User: The target is a putative enzyme related to lactoylglutathione lyase, from Actinomycetes.

Target sequence: MSRADSGTGGVQREVREGIVPKVTNLVIDCADLEVMAAFWGGLLGMKATDVSEDWLDLEPLGGNGPCLSFQRVPEGKTKKNRIHLDLGVPDVEAAGKRAESLGATPASPPMGDPSAPFRVWRDPEGNEFCLCTQT

Starting minibinder: SRFLDFRPDGGFNLFVRLELSDGVSDEEYEEILQKFLDVVDEFEKDDDISLNEFIRALMAAFS

Here is the predicted structure of the unmutated complex.
């Protein structure tokens, strides 16, 4: 019996550096990968990568962050998403006009402090996201 | 690689995927999973979840 060799097997330890999990994908289920890639890629200034029949990534957010990714699914959107994405922009009105030109529709009036408003929009498949004043 | 997914409505529409490093032991996985589930439990109560706030809470839990 070599208790010393296995003595660390049941000891609880803090998460070590290098084993910390990483958020790699923010995934949106969708019906049409091309429509979604065109909208979100256009809005974020990112090109599609890793394209397949039922999966598409955009370039990593901020160069090394998670990818905004799309998974083609057979079911349609039937209800409001409980998770929403917030996008910080210097000018919510100008960003909204750009989003609309790419295919977004407004989901709310401008809200919040008039000097730093935010507004909810829907992407071409009806997913809600927020354009928020960044500081 | 092993993944942890947060799907507040059972996998509808938008979800967050978290990838674990290669070589994570079963014991380390259980610790990571418990921290992940604690954050999920906090946010699953909300009718409307800010993705940015959820990610921030996750990263704080693992720091």
């Amino acid at each position: 019996m070599s208790r010393a060799d296995s003595g660390t097997g049941g000891v609880q330890r803090e998460v070590r550096e290098g084993i910390v999990p990483k958020v790699t994908n923010l995934v949106i289920d969708c019906a049409d990968l091309e429509v979604m890639a065109a909208f979100w890629g256009g809005l974020l200034g990112m090109k599609a990568t890793d394209v397949s029949e039922d999966w598409l990534d955009l370039e990593p957010l901020g160069g090394n962050g998670p990818c905004l990714s799309f998974q083609r699914v057979p079911e349609g959107k039937t209800k409001k998403n409980r998770i929403h994405l917030d996008l910080g922009v210097p000018d919510v009105e100008a960003a909204g006009k750009r989003a609309e030109s790419l295919g977004a529709t407004p989901a709310s009036p401008p809200m919040g402090d008039p000097s730093a408003p935010f507004r909810v929009w829907r992407d071409p498949e009806g997913n809600e996201f927020c354009l928020c004043t960044q500081t | 690689s092993r993944f942890l997914d947060f799907r507040p409505d059972g996998g509808f529409n938008l979800f967050v995927r978290l990838e674990l490093s290669d070589g994570v032991s079963d014991e380390e996985y259980e610790e990571i999973l418990q921290k992940f589930l604690d954050v999920v439990d906090e946010f699953e109560k909300d009718d409307d979840i800010s993705l940015n706030e959820f990610i921030r809470a996750l990263m704080a839990a693992f720091s």

Model: Every structure and outcome here is a computed prediction, not a measurement.

User: Is the binder variant with Val16→Ile and Lys35→Ile worth synthesizing for tighter binding?

Model: Likely yes: predicted binding improves, and both mutations are kept. On the binder's second strand, Ile16 rests against target Leu26, as valine did. On its first helix, Lys35 only grazed target Val15, whereas Ile35 lies against target Arg13. Added hydrophobic surface may help, but neither mutation can be credited separately.

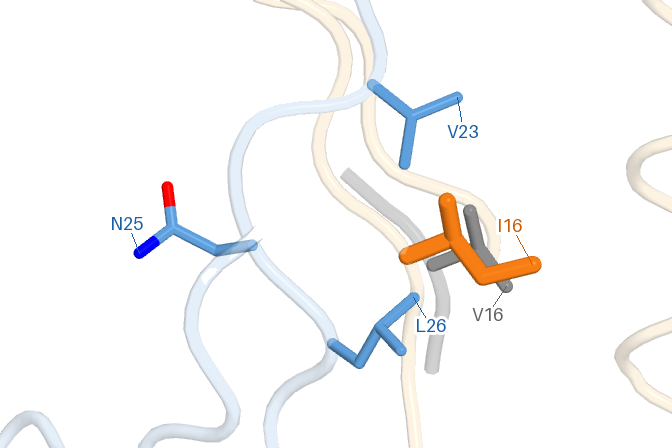
Val16→Ile, with the old side chain gray, the new one orange, and target Val23, Asn25 and Leu26 blue. Each close-up shows one of several predicted models, with close polar atoms joined by dashes; the description keeps to bonds found in a majority of the models.

User: Is Ser50→Gln deleterious to binding?

Model: Yes, it is predicted to be deleterious, so Ser50 stays. This loop serine hydrogen-bonds to target Asp86, which glutamine merely brushes. Neighboring binder Ile49 also loses its hydrogen bonding to target His84, suggesting that the longer side chain unsettles the loop.

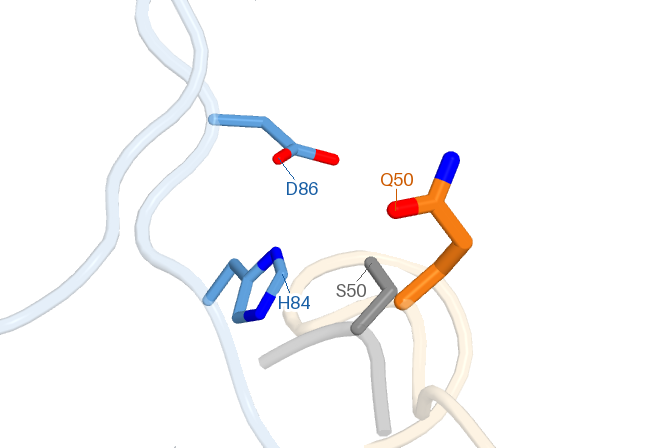
Ser50→Gln with target His84 and Asp86.

User: Does Phe62→His raise, lower or preserve binding?

Model: It preserves predicted binding, and Phe62 stays. At the end of the binder's second helix, phenylalanine contacts target Val15, Val20 and Pro21. Histidine trades Val15 for target Ile19 and hydrogen-bonds to its backbone, perhaps offsetting the loss of a more hydrophobic ring.

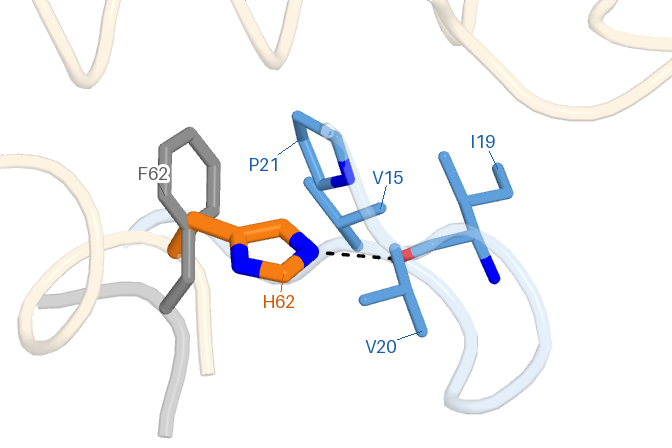
Phe62→His with target Val15, Ile19, Val20 and Pro21.

User: Relative to the best design so far, is the Phe15→Met variant a tighter or looser binder?

Model: Tighter in the prediction, so Met15 is carried forward. Both residues pair their second-strand backbone with target Val27 and lean against it. Methionine also reaches target Trp55, so its flexible side chain may fit this surface better than a rigid ring.

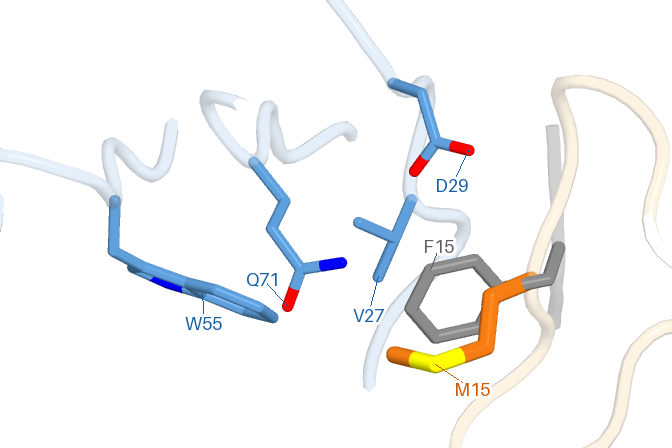
Phe15→Met with target Val27, Asp29, Trp55 and Gln71.

User: Is Asn52→His worth synthesizing if I want tighter binding?

Model: Likely yes; computed binding improves, and His52 is kept. Asn52, on the binder's second helix, hydrogen-bonded to the backbone of target Asp86, while histidine has no lasting target contact. Binder Phe36 now meets target Pro21, but the contacts do not clearly explain the gain.

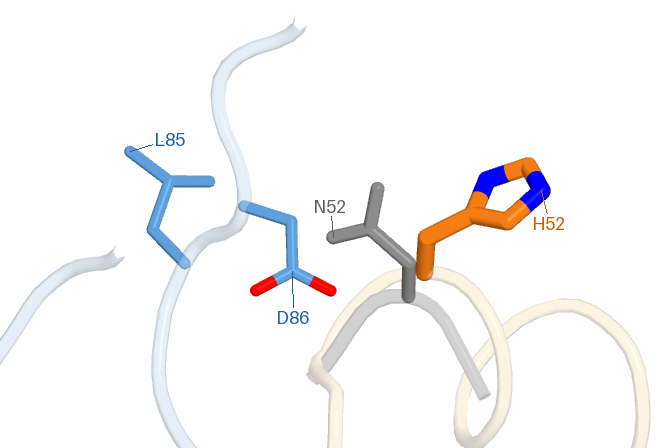
Asn52→His with target Leu85 and Asp86.

User: Is Asn13→Gly deleterious?

Model: No, it is predicted to be advantageous and joins the design. In the loop before the second strand, glycine keeps asparagine's backbone hydrogen bonding to target Asp29. Binder Phe12 shifts from target Lys79 to Asp29, Val73 and Glu75, while binder Met15 leaves target Trp55. Glycine's backbone freedom may let the loop settle better.

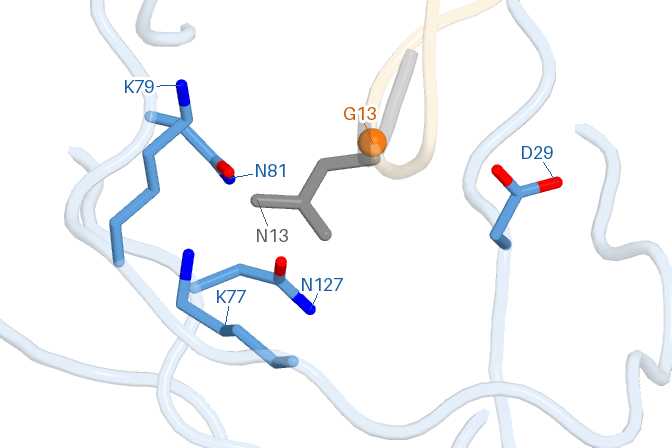
Asn13→Gly with target Asp29, Lys77, Lys79 and Asn81.

User: Does Gly11→Ser raise, lower or preserve binding?

Model: It lowers predicted binding sharply, so Gly11 stays. The glycine skims target Asp29, and serine adds only faint contact with target Val73 and Glu75. Nearby, binder Asp9 trades its salt bridge with target Arg82 for a hydrogen bond to that residue's backbone. This loop may need a shape that glycine adopts more easily.

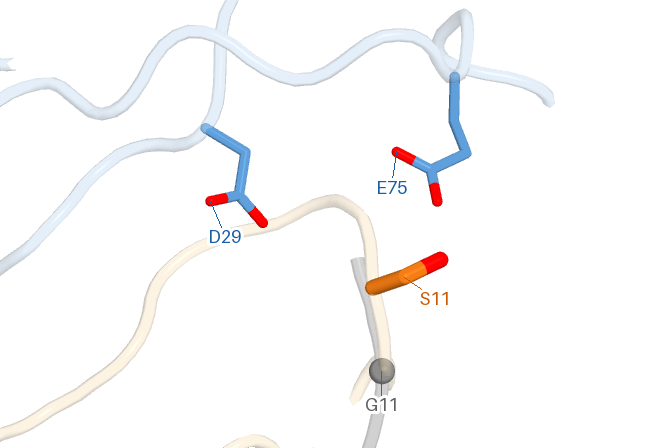
Gly11→Ser with target Asp29 and Glu75.

User: Is the Ile49→Val variant tighter or looser than the best design so far?

Model: Neither; modelled affinity is about the same, and Ile49 stays. In the loop between the binder's helices, both residues make backbone hydrogen bonds with target Arg82 and His84 and nestle against Arg82 and Ile83. Isoleucine's extra carbon appears dispensable.

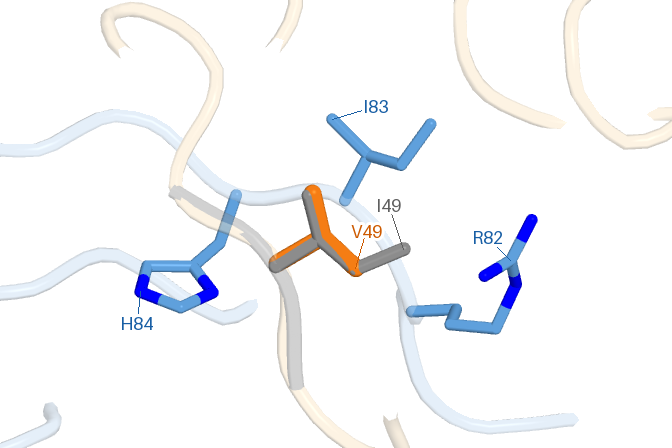
Ile49→Val with target Arg82, Ile83 and His84.

User: Is a variant combining Gly10→Ile, Asp46→Arg and Ile49→Val worth synthesizing?

Model: No, it is predicted to bind far worse, and these loop mutations are dropped. Ile10 gains a contact with target Arg82 that glycine lacked. Arg46 loses aspartate's backbone hydrogen bond to Arg82, and Val49 keeps its backbone bonds but no longer packs against that arginine. Since Ile49→Val alone is neutral, suspicion falls on the other mutations or the combination, perhaps through a stiffened turn or repulsion between arginines.

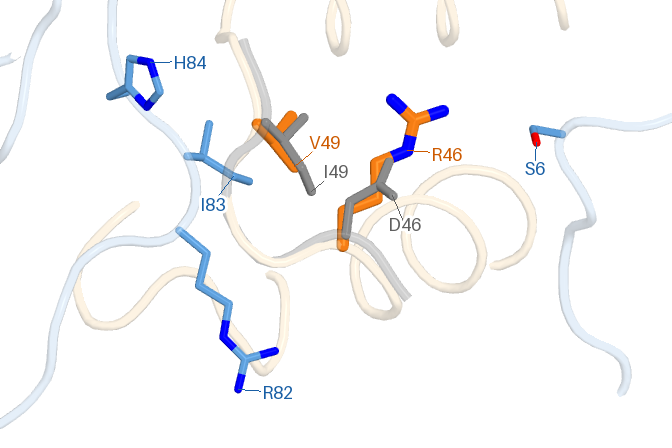
Ile49→Val and Asp46→Arg with target Ser6, Arg82, Ile83 and His84.

User: Is Leu51→Ala deleterious to binding?

Model: No, it is neutral in the prediction, and Leu51 stays. At the start of the second helix, leucine touches target Leu26, Ile83 and Leu85. Alanine gives these up but keeps the backbone pairing with target His84. New contacts, from binder Phe6 to target Ile83 and binder Pro8 to target Arg82, may compensate.

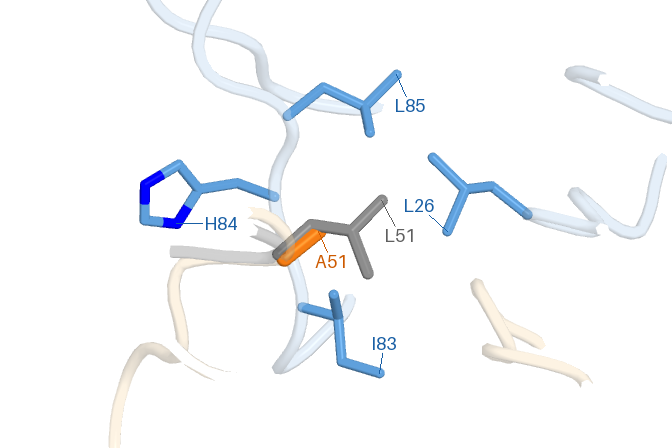
Leu51→Ala with target Leu26, Ile83, His84 and Leu85.

User: Does Phe12→Ile raise, lower or preserve binding?

Model: It preserves computed binding, so Phe12 remains. This loop ring spreads over target Asp29, Val73, Glu75, Gly76 and Lys77, whereas isoleucine meets just Asp29 and Thr78. The ring's wider reach across this largely polar patch seems to add little.

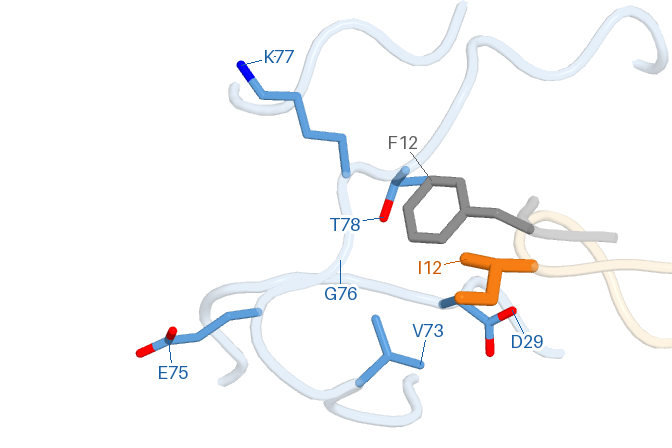
Phe12→Ile with target Asp29, Val73 and Glu75 through Thr78.

User: Against the best design so far, is Phe3→Trp tighter or looser?

Model: Neither; predicted affinity is essentially unchanged, and Phe3 stays. On the binder's first strand, phenylalanine hardly reaches target Thr24, and tryptophan finds no stable partner. The position probably lies too far to the side for a larger ring to help.

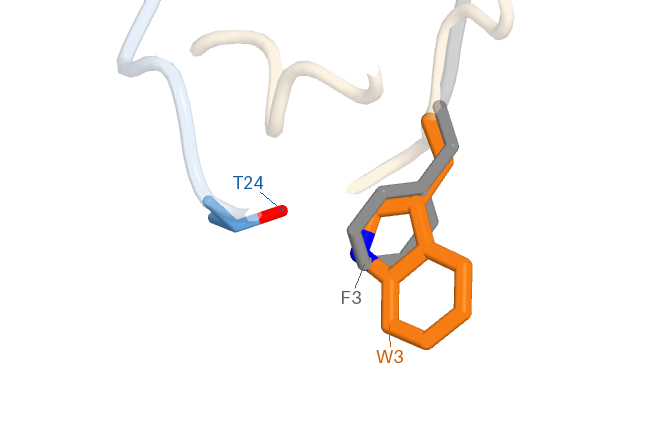
Phe3→Trp with target Thr24.

User: Is Phe54→Asn worth synthesizing for tighter binding?

Model: No, it is expected to bind far worse and is discarded. Phe54, on the binder's second helix, sits against target Ile83. The variant cannot be placed reliably on the target, so its contacts are unknown. A small polar side chain may undermine both that hydrophobic contact and the binder's own core.

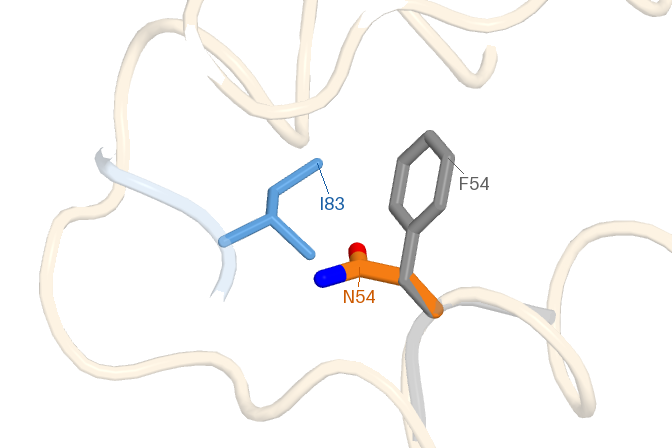
Phe54→Asn, laid onto the earlier design's pose, with target Ile83.

User: Is Glu28→Leu deleterious?

Model: Yes, strongly so in the prediction, and Glu28 stays. From the first helix, glutamate lies against target Arg16 and Ile19 and forms a salt bridge with the arginine. Leucine retains only the Ile19 contact, and binder Asp22 also loses its backbone hydrogen bond to Arg16. The charge pair probably helps secure this target loop.

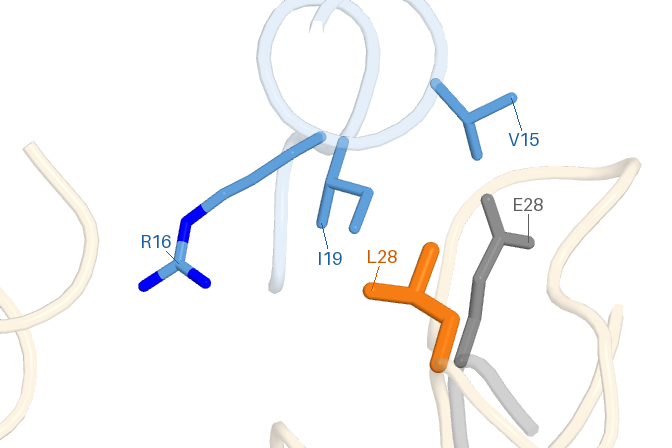
Glu28→Leu with target Val15, Arg16 and Ile19.

User: Does Leu14→His raise, lower or preserve binding?

Model: It greatly lowers predicted binding, so Leu14 stays. This second-strand leucine rests on target Ile83. Histidine also reaches target Leu26, Ile28, Asn81 and Asn127, hydrogen-bonding to Asn81, but binder Ile16 loses hold of target Val23 and Leu26. Burying a polar ring among hydrophobic residues may cost more than the added contacts return.

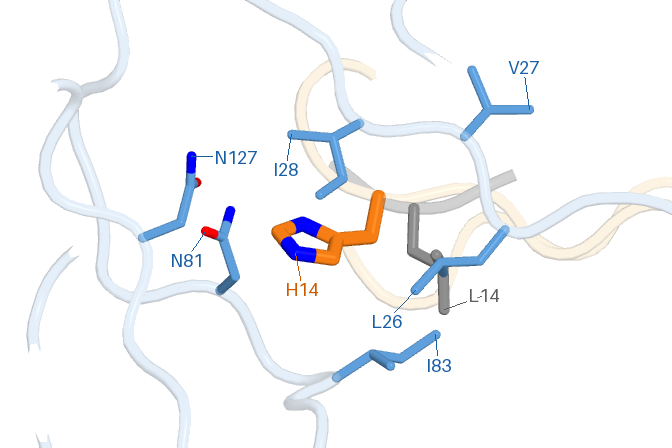
Leu14→His with target Leu26, Ile28, Asn81, Ile83 and Asn127.

User: Is the Asp47→Phe variant tighter or looser than the best design so far?

Model: Much looser, as modelled, and it is not kept. In the loop between the helices, Asp47 makes a backbone hydrogen bond to target Lys80. Phenylalanine loses it and leans on target Arg82 instead, while binder Asp9 loses its salt bridge to that arginine. A bulky ring may distort the fit against this positively charged loop.

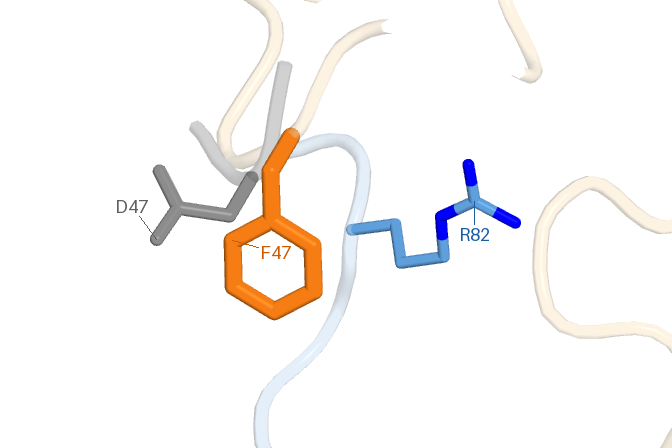
Asp47→Phe with target Arg82.

User: Is Pro8→Glu worth synthesizing if my goal is tighter binding?

Model: No, predicted binding is far worse, and Pro8 stays. Proline contacts target Ile83 from the loop between the binder's strands. Glutamate abandons that for packing and a salt bridge with target Arg82. The new charge pair apparently cannot replace proline's rigidity or its nonpolar contact.

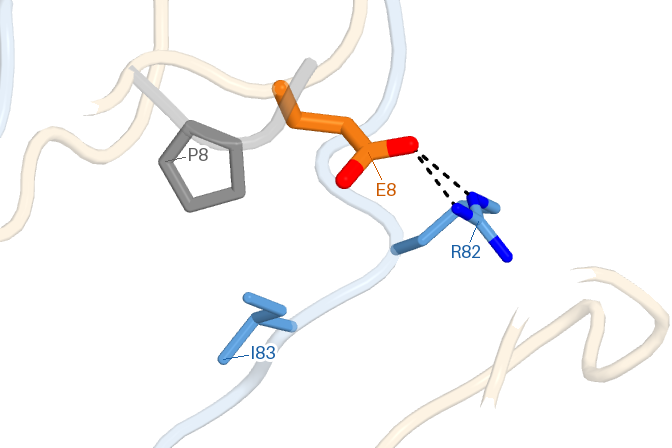
Pro8→Glu with target Arg82 and Ile83.

User: Is the combination of Arg7→Tyr, Leu18→Tyr and Ile49→Arg deleterious?

Model: Yes, it is predicted to be severely deleterious and is dropped. Beforehand, binder Arg7 forms a salt bridge from its loop to target Asp29, second-strand Leu18 covers target Pro21, Lys22 and Val23, and loop residue Ile49 lies along target Arg82 to His84. No dependable bound arrangement emerges for the variant. Lost charge pairing or crowding could be responsible, but no single mutation can be blamed.

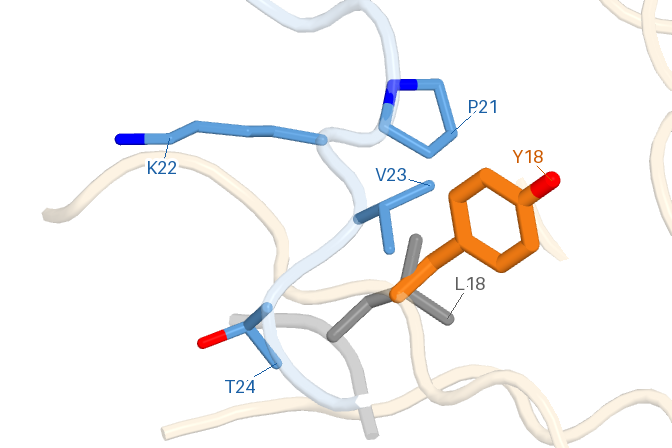
Leu18→Tyr with target Pro21, Lys22, Val23 and Thr24.

User: Do Leu14→Ile, Asp47→Pro and Asp48→Ser together raise, lower or preserve binding?

Model: They raise predicted binding, and all are kept. Ile14 retains leucine's contact with target Ile83 and adds Asn81. Pro47 moves that position's backbone hydrogen bond from target Lys80 to Arg82. Beside it, Ser48 gives up aspartate's salt bridge to target Lys80 and hydrogen bond to His84, and only brushes Arg82. Isoleucine may suit the strand and proline may steady the loop, though their effects cannot be separated. Binder Asp9's salt bridge with target Arg82 disappears here too, so that loss alone is unlikely to explain the earlier setbacks.

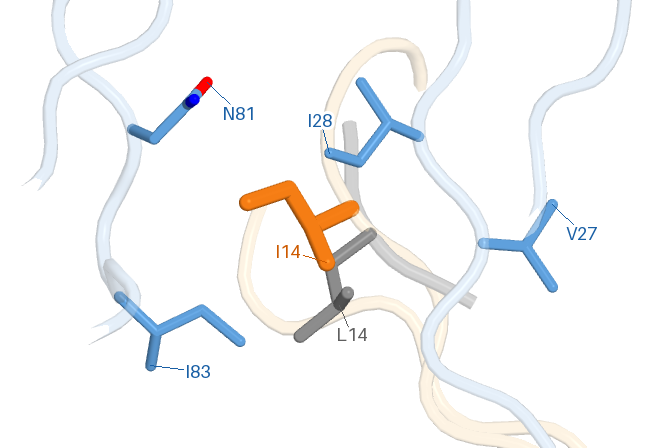
Leu14→Ile with target Val27, Ile28, Asn81 and Ile83.

User: Which design is best overall, and what does this target want from a binder?

Model: The best design carries Asn13→Gly, Leu14→Ile, Phe15→Met, Val16→Ile, Lys35→Ile, Asp47→Pro, Asp48→Ser and Asn52→His. It is predicted to bind far better than the starting design, with a confidently modelled interface.

Its sequence: SRFLDFRPDGGFGIMIRLELSDGVSDEEYEEILQIFLDVVDEFEKDPSISLHEFIRALMAAFS

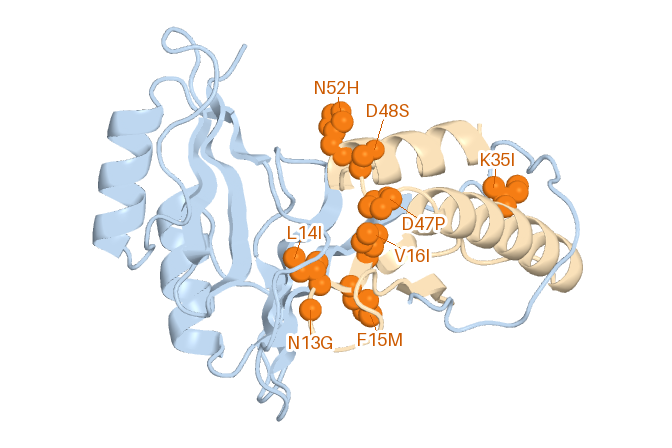
The whole final complex, with the target pale blue, the binder pale orange, and side chains that differ from the start as orange spheres.

The predictions favor a binder that pairs a strand with the target's, using the backbone of binder residues 13, 15, 17 and 19 along target Lys22 to Asp29. Glycine suits binder position 13, followed by hydrophobic side chains: Ile14, Met15, Ile16 and Leu18.

They also favor nonpolar cover for target Ile83, including binder Pro8 and Ile14, with Phe54 retained and the backbone of binder residues 46, 47 and 49 hydrogen-bonding to target Arg82. Elsewhere, binder Glu28 supplies a negative charge for target Arg16, while binder Leu18, Leu20, Ile32 and Phe62 surround target Pro21.

The binder tolerates Trp3, Ile12, Val49, Ala51 or His62 without predicted gain. The predictions disfavor polar replacements at binder positions 8, 14 and 54, leucine at 28, serine at 11, glutamine at 50 and a bulky ring at 47, even where these create new contacts.